User: The target is SH3 domain-binding glutamic acid-rich-like protein from Chrysomelidae: MVIEVYISLICGNTEIKSRQQRILSILDSKSIKYKIVDISGENNEESKRFMHENATEKGGTMSDPDPKFPLPPQFFNDGSYCGDYNSFDEANELGELKKFLRIEDKAFVEMETGMANKEIEVE

The starting nanobody is: EVQLLESGGGEVQPGGSLRLSCAASGFTIVPYDLSWYRQAPGKQREWVSTIISGGDTYYAESVKGRFTISRDNAKNTLYLQMSSLRAEDTAVYYCARNDLIYYPGRIIPETVWGQGTLVTVKP

Predicted structure:
Amino acid sequence: MVIEVYISLICGNTEIKSRQQRILSILDSKSIKYKIVDISGENNEESKRFMHENATEKGGTMSDPDPKFPLPPQFFNDGSYCGDYNSFDEANELGELKKFLRIEDKAFVEMETGMANKEIEVE
Amino acid sequence: EVQLLESGGGEVQPGGSLRLSCAASGFTIVPYDLSWYRQAPGKQREWVSTIISGGDTYYAESVKGRFTISRDNAKNTLYLQMSSLRAEDTAVYYCARNDLIYYPGRIIPETVWGQGTLVTVKP
Repeated sequence: MVIEVYISLICGNTEIKSRQQRILSILDSKSIKYKIVDISGENNEESKRFMHENATEKGGTMSDPDPKFPLPPQFFNDGSYCGDYNSFDEANELGELKKFLRIEDKAFVEMETGMANKEIEVE
Repeated sequence: EVQLLESGGGEVQPGGSLRLSCAASGFTIVPYDLSWYRQAPGKQREWVSTIISGGDTYYAESVKGRFTISRDNAKNTLYLQMSSLRAEDTAVYYCARNDLIYYPGRIIPETVWGQGTLVTVKP
């Protein structure tokens, strides 16, 4: 399971830059592993198109409250859309960030499932 | 579940051609770098080719000009077109997802491997 964070590394909008810095800092502080997906530049057109086509929340800003295309940052879990900055921020404020990112709690309750498993001799 | 499944292997005469496929499931290939590796009997697994998320391709010297890596994002599939095959190309071929994953305090390379498909070039 990998959280994919779509961002624009080359960005002239200071509000978007600030949003991107904040969400990465929060992910690091919560010990959430993630992949950075840069959408800036010509070599990233496929990732940019994917974000534009699959992000349903636009993430409007003060300077661009109704953007034509979804704005970074955008969050996916193994390719499934989670939401935009506004949804991330709200989830973080409510203490529900793992639910927003669809991260299951790490509870190791898995019983040993091997059939032909050698029995471990306990002394 | 994240999986990679190779197909298209088989027996071929020297100078022949094969097309290998690697179907990905449980994630979208779009933001990932994808690679082919091969392992001949009694040898270490060796890198063959990589296509990065932006589309640039790289090849081991031994296969340059004979092999072509490509991806079809709509089918979520990686390909290796092999031509001018030689006996030394005989190996089990694996596809792989290679990526750098951000963890608190470190960046860790992670690789997801396929099961492999056998290519045999008759002497």

How does it sit?

Expert: With each chain numbered sequentially, CDR1 lies against target Glu4, Lys35, Val37, Glu46, Phe50 and Asp78. CDR3 gathers around target Lys33, and its Tyr102 pairs backbone to backbone with the target strand at Tyr34. All structures and binding changes here are computed predictions, unconfirmed by experiment.

User: What do the replacements P31N, D99E and Y103E do together?

Expert: Pro31 rests on target Lys35 and Val37, Asp99 salt-bridges Lys35, and Tyr103 hydrogen-bonds to target Lys33. The variant scores below the start, which remains the reference, meaning the best design so far. No reliable pose emerges to show which replacement matters.

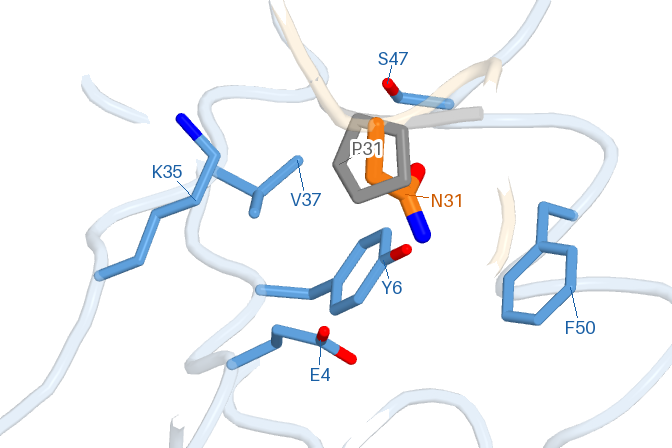
P31N overlaid on the reference pose near target Lys35 and Val37, with the old side chain gray, the new orange and target residues blue. Here and below, any dashes link polar atoms that lie close in one sampled model; the text counts only contacts that most of the models share.

User: And P31G alone?

Expert: Besides its ring contacts, Pro31 has a backbone hydrogen bond to target Lys35. Glycine gives a poorer predicted binder. Its pose is uncertain, but losing proline's packing and rigidity may explain this.

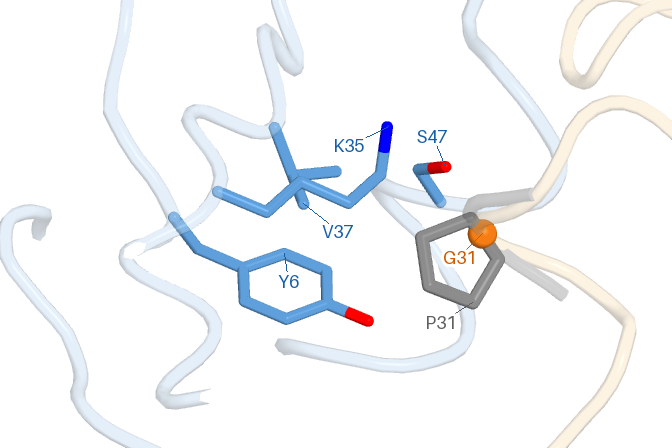
P31G overlaid on the reference pose near target Lys35 and Val37.

User: What about G54T with Y103G?

Expert: Gly54 grazes target Asn43, while Tyr103 lies against target Lys33. This pair scores below the reference. It cannot be placed confidently, though removing the aromatic ring is one plausible cost.

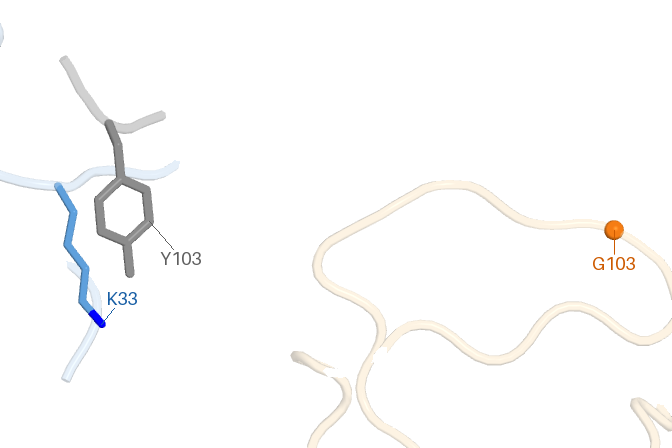
Y103G overlaid on the reference pose beside target Lys33.

User: S53Y with D99Y?

Expert: Ser53 brushes target Glu46, and Asp99 pairs with target Lys35. The result is a poorer predicted binder with no dependable pose. Either tyrosine might crowd the interface.

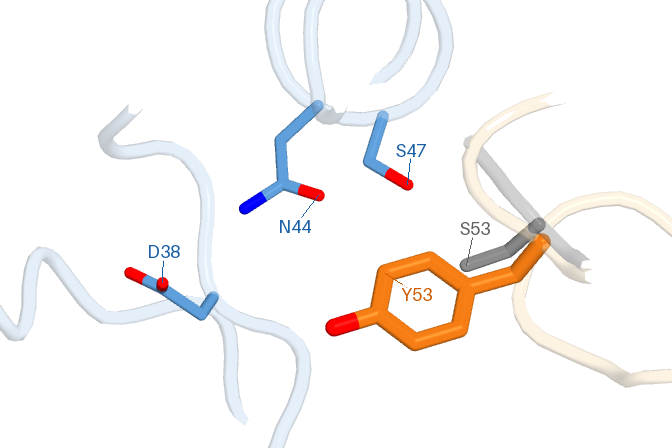
S53Y near target Asp38, Asn44 and Ser47.

User: How do V30I and Y32F fare?

Expert: Val30 sits against target Glu46 and Phe50, and Tyr32 hydrogen-bonds to target Glu4. The variant scores below the reference. Its placement is unclear, but phenylalanine lacks tyrosine's hydrogen-bonding hydroxyl, which may contribute.

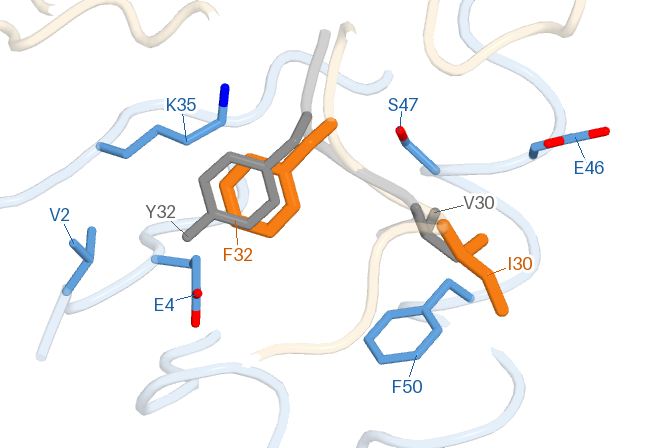
Y32F and V30I near target Glu4, Lys35, Glu46 and Phe50.

User: What about P31G, P104G and I107P together?

Expert: Pro31 contacts target Lys35 and Val37, Pro104 rests on target Ser31, and Ile107 has no lasting contact. This combination scores above the start and becomes the reference.

The pose shifts. Gly31 keeps only the backbone bond, Gly104 skims the surface, and Pro107 stays clear. Binder Gly105 gains a backbone hydrogen bond to target Asp28, Arg71 salt-bridges target Glu46, and Tyr103 reaches Ser31 but loses its hydrogen bond. Asp99 leaves Lys35. Since P31G alone is unfavorable, the benefit probably involves reshaping CDR3.

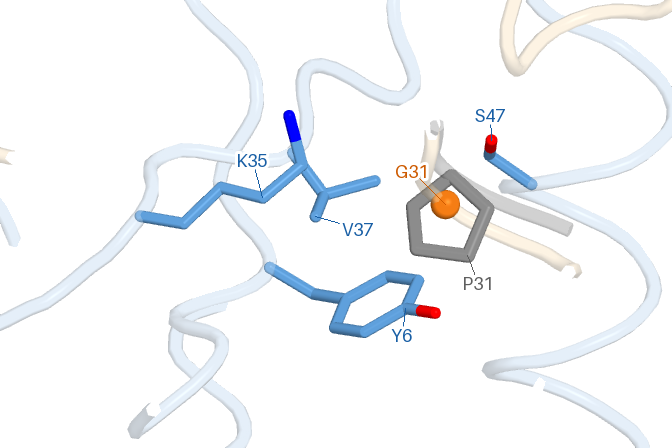
P31G near target Tyr6, Lys35 and Val37.

User: I52V with R97K?

Expert: Ile52 has no consistent target contact, and Arg97 just reaches target Val2. The variant is a poorer predicted binder. Neither new residue engages the target, and binder Thr28 loses target Phe50, for reasons the contacts leave unclear.

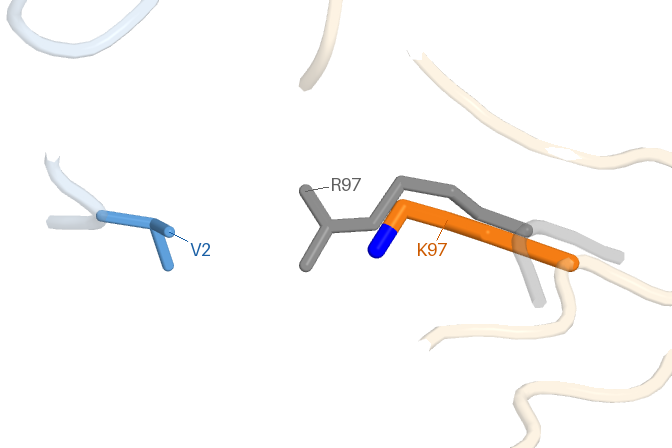
R97K beside target Val2.

User: And I52T with I101V?

Expert: Ile52 is off the interface, whereas Ile101 touches target Val2 and Lys33. This variant scores far above the reference and takes its place. Thr52 remains uninvolved, Val101 retains Lys33, and binder Arg71 loses its salt bridge. A smaller residue at 101 may fit more comfortably, but the contacts do not explain the gain or separate the replacements.

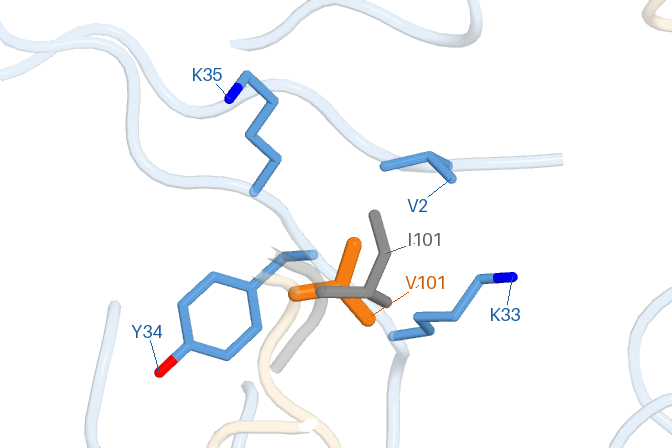
I101V near target Val2, Lys33 and Tyr34.

User: What does F27K do?

Expert: Phe27 leans on target Asp78. Lysine makes a far poorer predicted binder. It forms a salt bridge with Asp78, but Thr28 loses its packing on target Phe50, as does Tyr32 on target Glu4. The aromatic ring probably supports CDR1 in a way the charge pair cannot.

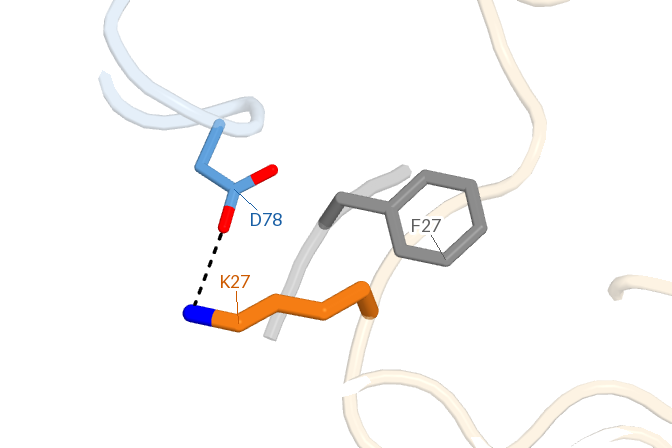
F27K beside target Asp78.

User: And T28N?

Expert: Thr28 nestles against target Phe50 and Gly79. The replacement scores far below the reference. Asn28 keeps only Phe50, although binder Asn73 regains a hydrogen bond to target Glu46 present at the start. Threonine's compact, branched shape may suit this spot better.

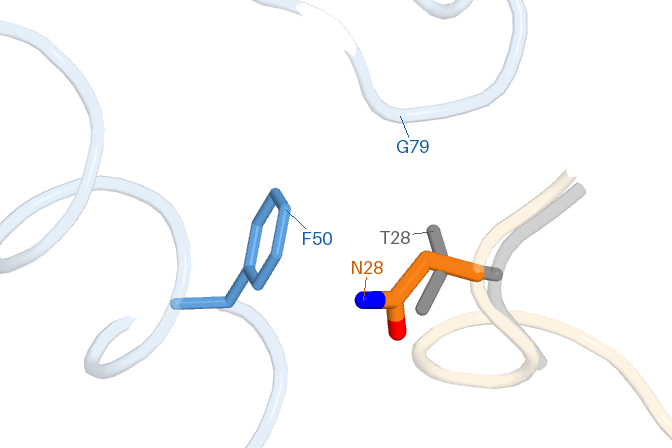
T28N near target Phe50 and Gly79.

User: Y32F with V101I?

Expert: Tyr32 bonds to target Glu4, and Val101 touches target Lys33. Together the replacements give a far poorer predicted binder. Phe32 keeps its packing without the hydrogen bond, Ile101 adds target Val2, and binder Arg71 and Asn73 engage target Glu46. The missing hydroxyl, the extra bulk or both may outweigh those gains.

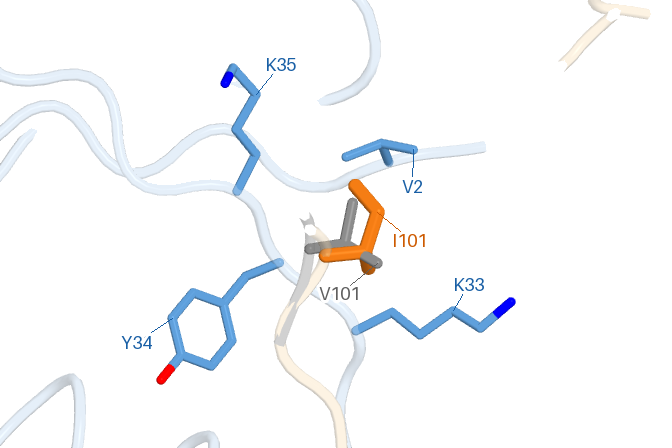
V101I near target Val2, Lys33 and Tyr34.

User: What happens with E110Q?

Expert: Glu110 forms a salt bridge with target Lys33. The variant scores about level with the reference and is not kept. Gln110 only grazes Lys33, suggesting that the bridge adds little, perhaps because water competes for both charges.

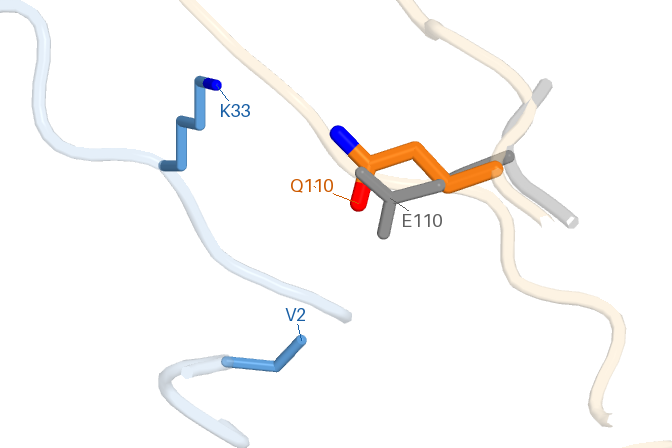
E110Q near target Val2 and Lys33.

User: And D99N?

Expert: Asp99 has no stable target contact in the current reference. Asparagine gives a better predicted binder and is carried forward. It lightly touches target Lys35, while binder Val30 loses a contact with target Ser47. These changes explain little, though a neutral amide may cost less to shield from water.

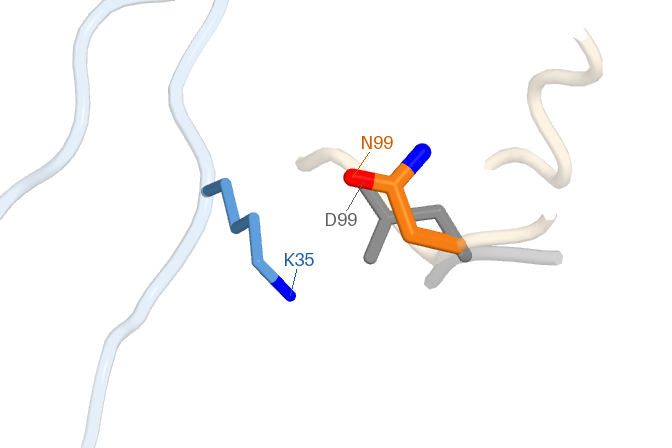
D99N beside target Lys35.

User: How about G105H?

Expert: The Gly105 backbone hydrogen-bonds to target Asp28. With histidine, the design scores far below the reference. No trustworthy pose results, but the loop may need glycine's small size or unusual backbone angles.

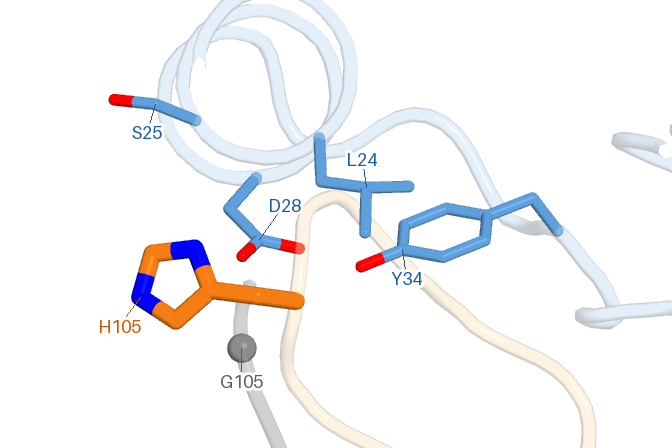
G105H overlaid on the reference pose near target Leu24, Asp28 and Tyr34.

User: G31M with Y32H?

Expert: Gly31 bonds through its backbone to target Lys35, and Tyr32 contacts both that lysine and target Glu4. This is a far poorer predicted binder. Met31 keeps the bond and reaches target Tyr6 and Phe50, but His32 hardly meets its partners. The pose shifts, restoring binder Arg71's salt bridge while pulling Phe27 off target Asp78, and Thr28 and Val30 off Phe50. Methionine may displace its neighbors, and histidine may be too short.

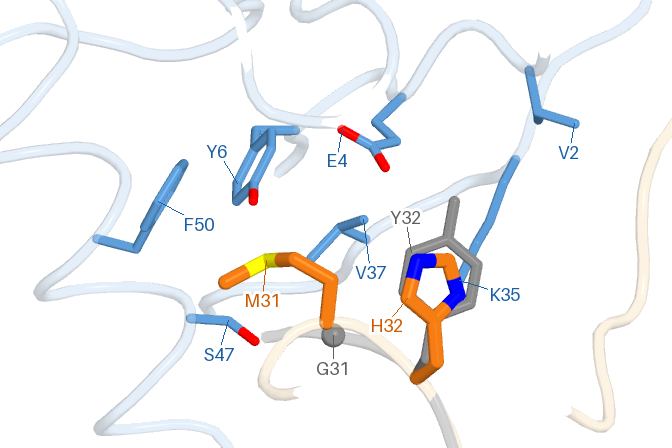
G31M and Y32H near target Glu4, Tyr6, Lys35 and Phe50.

User: What about V101L with Y103E?

Expert: In the reference, Val101 contacts target Val2 and Lys33, and Tyr103 covers target Ser31 and Lys33. The pair scores far below it. Those contacts persist and Leu101 adds target Tyr34 and Lys35, while binder Glu110 loses its salt bridge. Since E110Q tolerates that loss, leucine's bulk or the missing aromatic ring is a likelier cause.

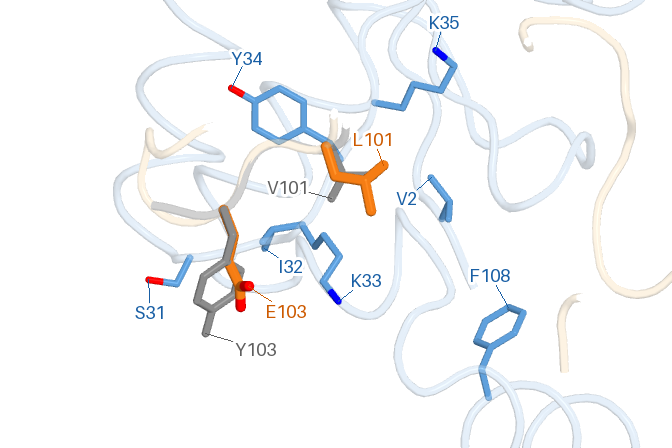
V101L and Y103E near target Ser31, Lys33, Tyr34 and Lys35.

User: G54E, D56N and Y103H?

Expert: Gly54 and Asp56 skim target Asn43, and Tyr103 rests on target Ser31 and Lys33. The variant is a far poorer predicted binder. Without a credible pose, crowding at CDR2 and weakened packing at 103 are only possibilities.

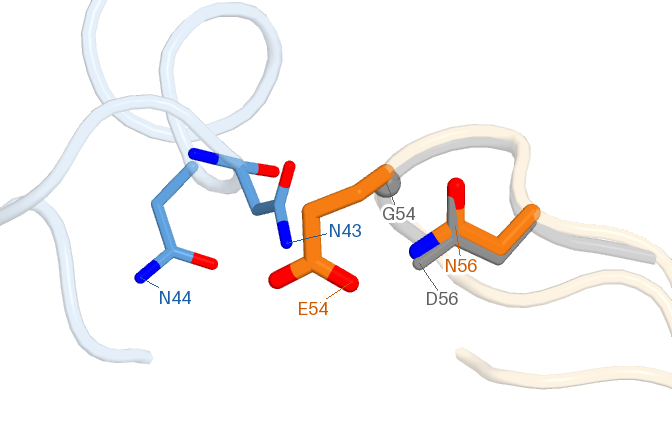
G54E and D56N overlaid on the reference pose near target Asn43 and Asn44.

User: And G31P?

Expert: Gly31 offers a backbone hydrogen bond to target Lys35. Proline scores above the reference and is kept. It preserves that bond and lies against target Lys35 and Val37, while binder Val30 regains target Glu46. In agreement with P31G alone, the ring probably supplies both packing and stiffness.

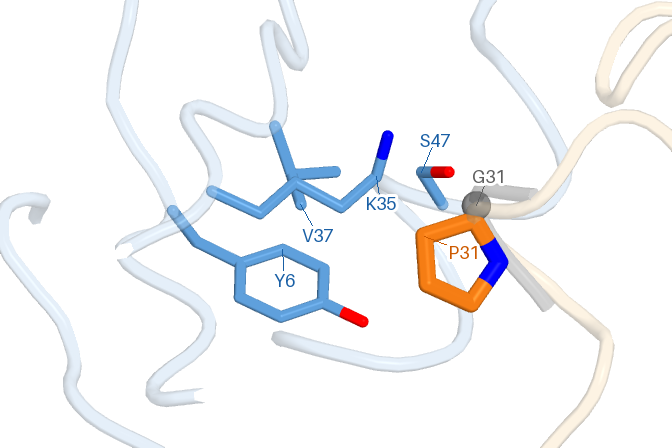
G31P near target Tyr6, Lys35 and Val37.

User: Which design is best overall?

Expert: That variant, a far better predicted binder than the start, with a confidently modelled interface. It carries I52T, D99N, I101V, P104G and I107P: EVQLLESGGGEVQPGGSLRLSCAASGFTIVPYDLSWYRQAPGKQREWVSTITSGGDTYYAESVKGRFTISRDNAKNTLYLQMSSLRAEDTAVYYCARNNLVYYGGRPIPETVWGQGTLVTVKP

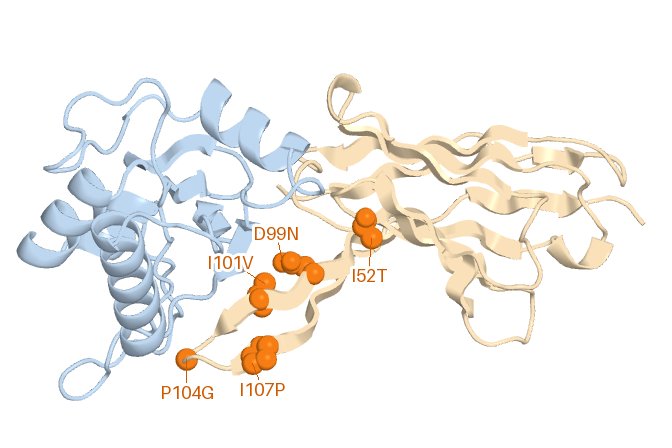
The final complex, with the target pale blue, the binder pale orange and side chains that differ from the start as orange spheres.

User: What does this target want from a binder?

Expert: In CDR1, the predictions favor aromatic Phe27 against target Asp78, compact Thr28 and Val30 on target Phe50, rigid Pro31 on target Lys35 and Val37, and Tyr32 hydrogen-bonding to target Glu4.

In CDR3, they favor neutral Asn99 hydrogen-bonding to target Lys35, small Val101 and aromatic Tyr103 around target Lys33, Tyr102's backbone paired with target Tyr34, and Gly105's backbone bonded to target Asp28. The preferences at 30, 32, 101 and 103 rest on combined replacements, as do Thr52, Gly104 and Pro107, and Tyr102 is never varied.

The predictions argue against lysine at 27, asparagine at 28, bulk at 105 and probably larger residues at 101. Extra contacts or salt bridges do not reliably improve predicted binding, and preserving the fit of both loops appears to matter more.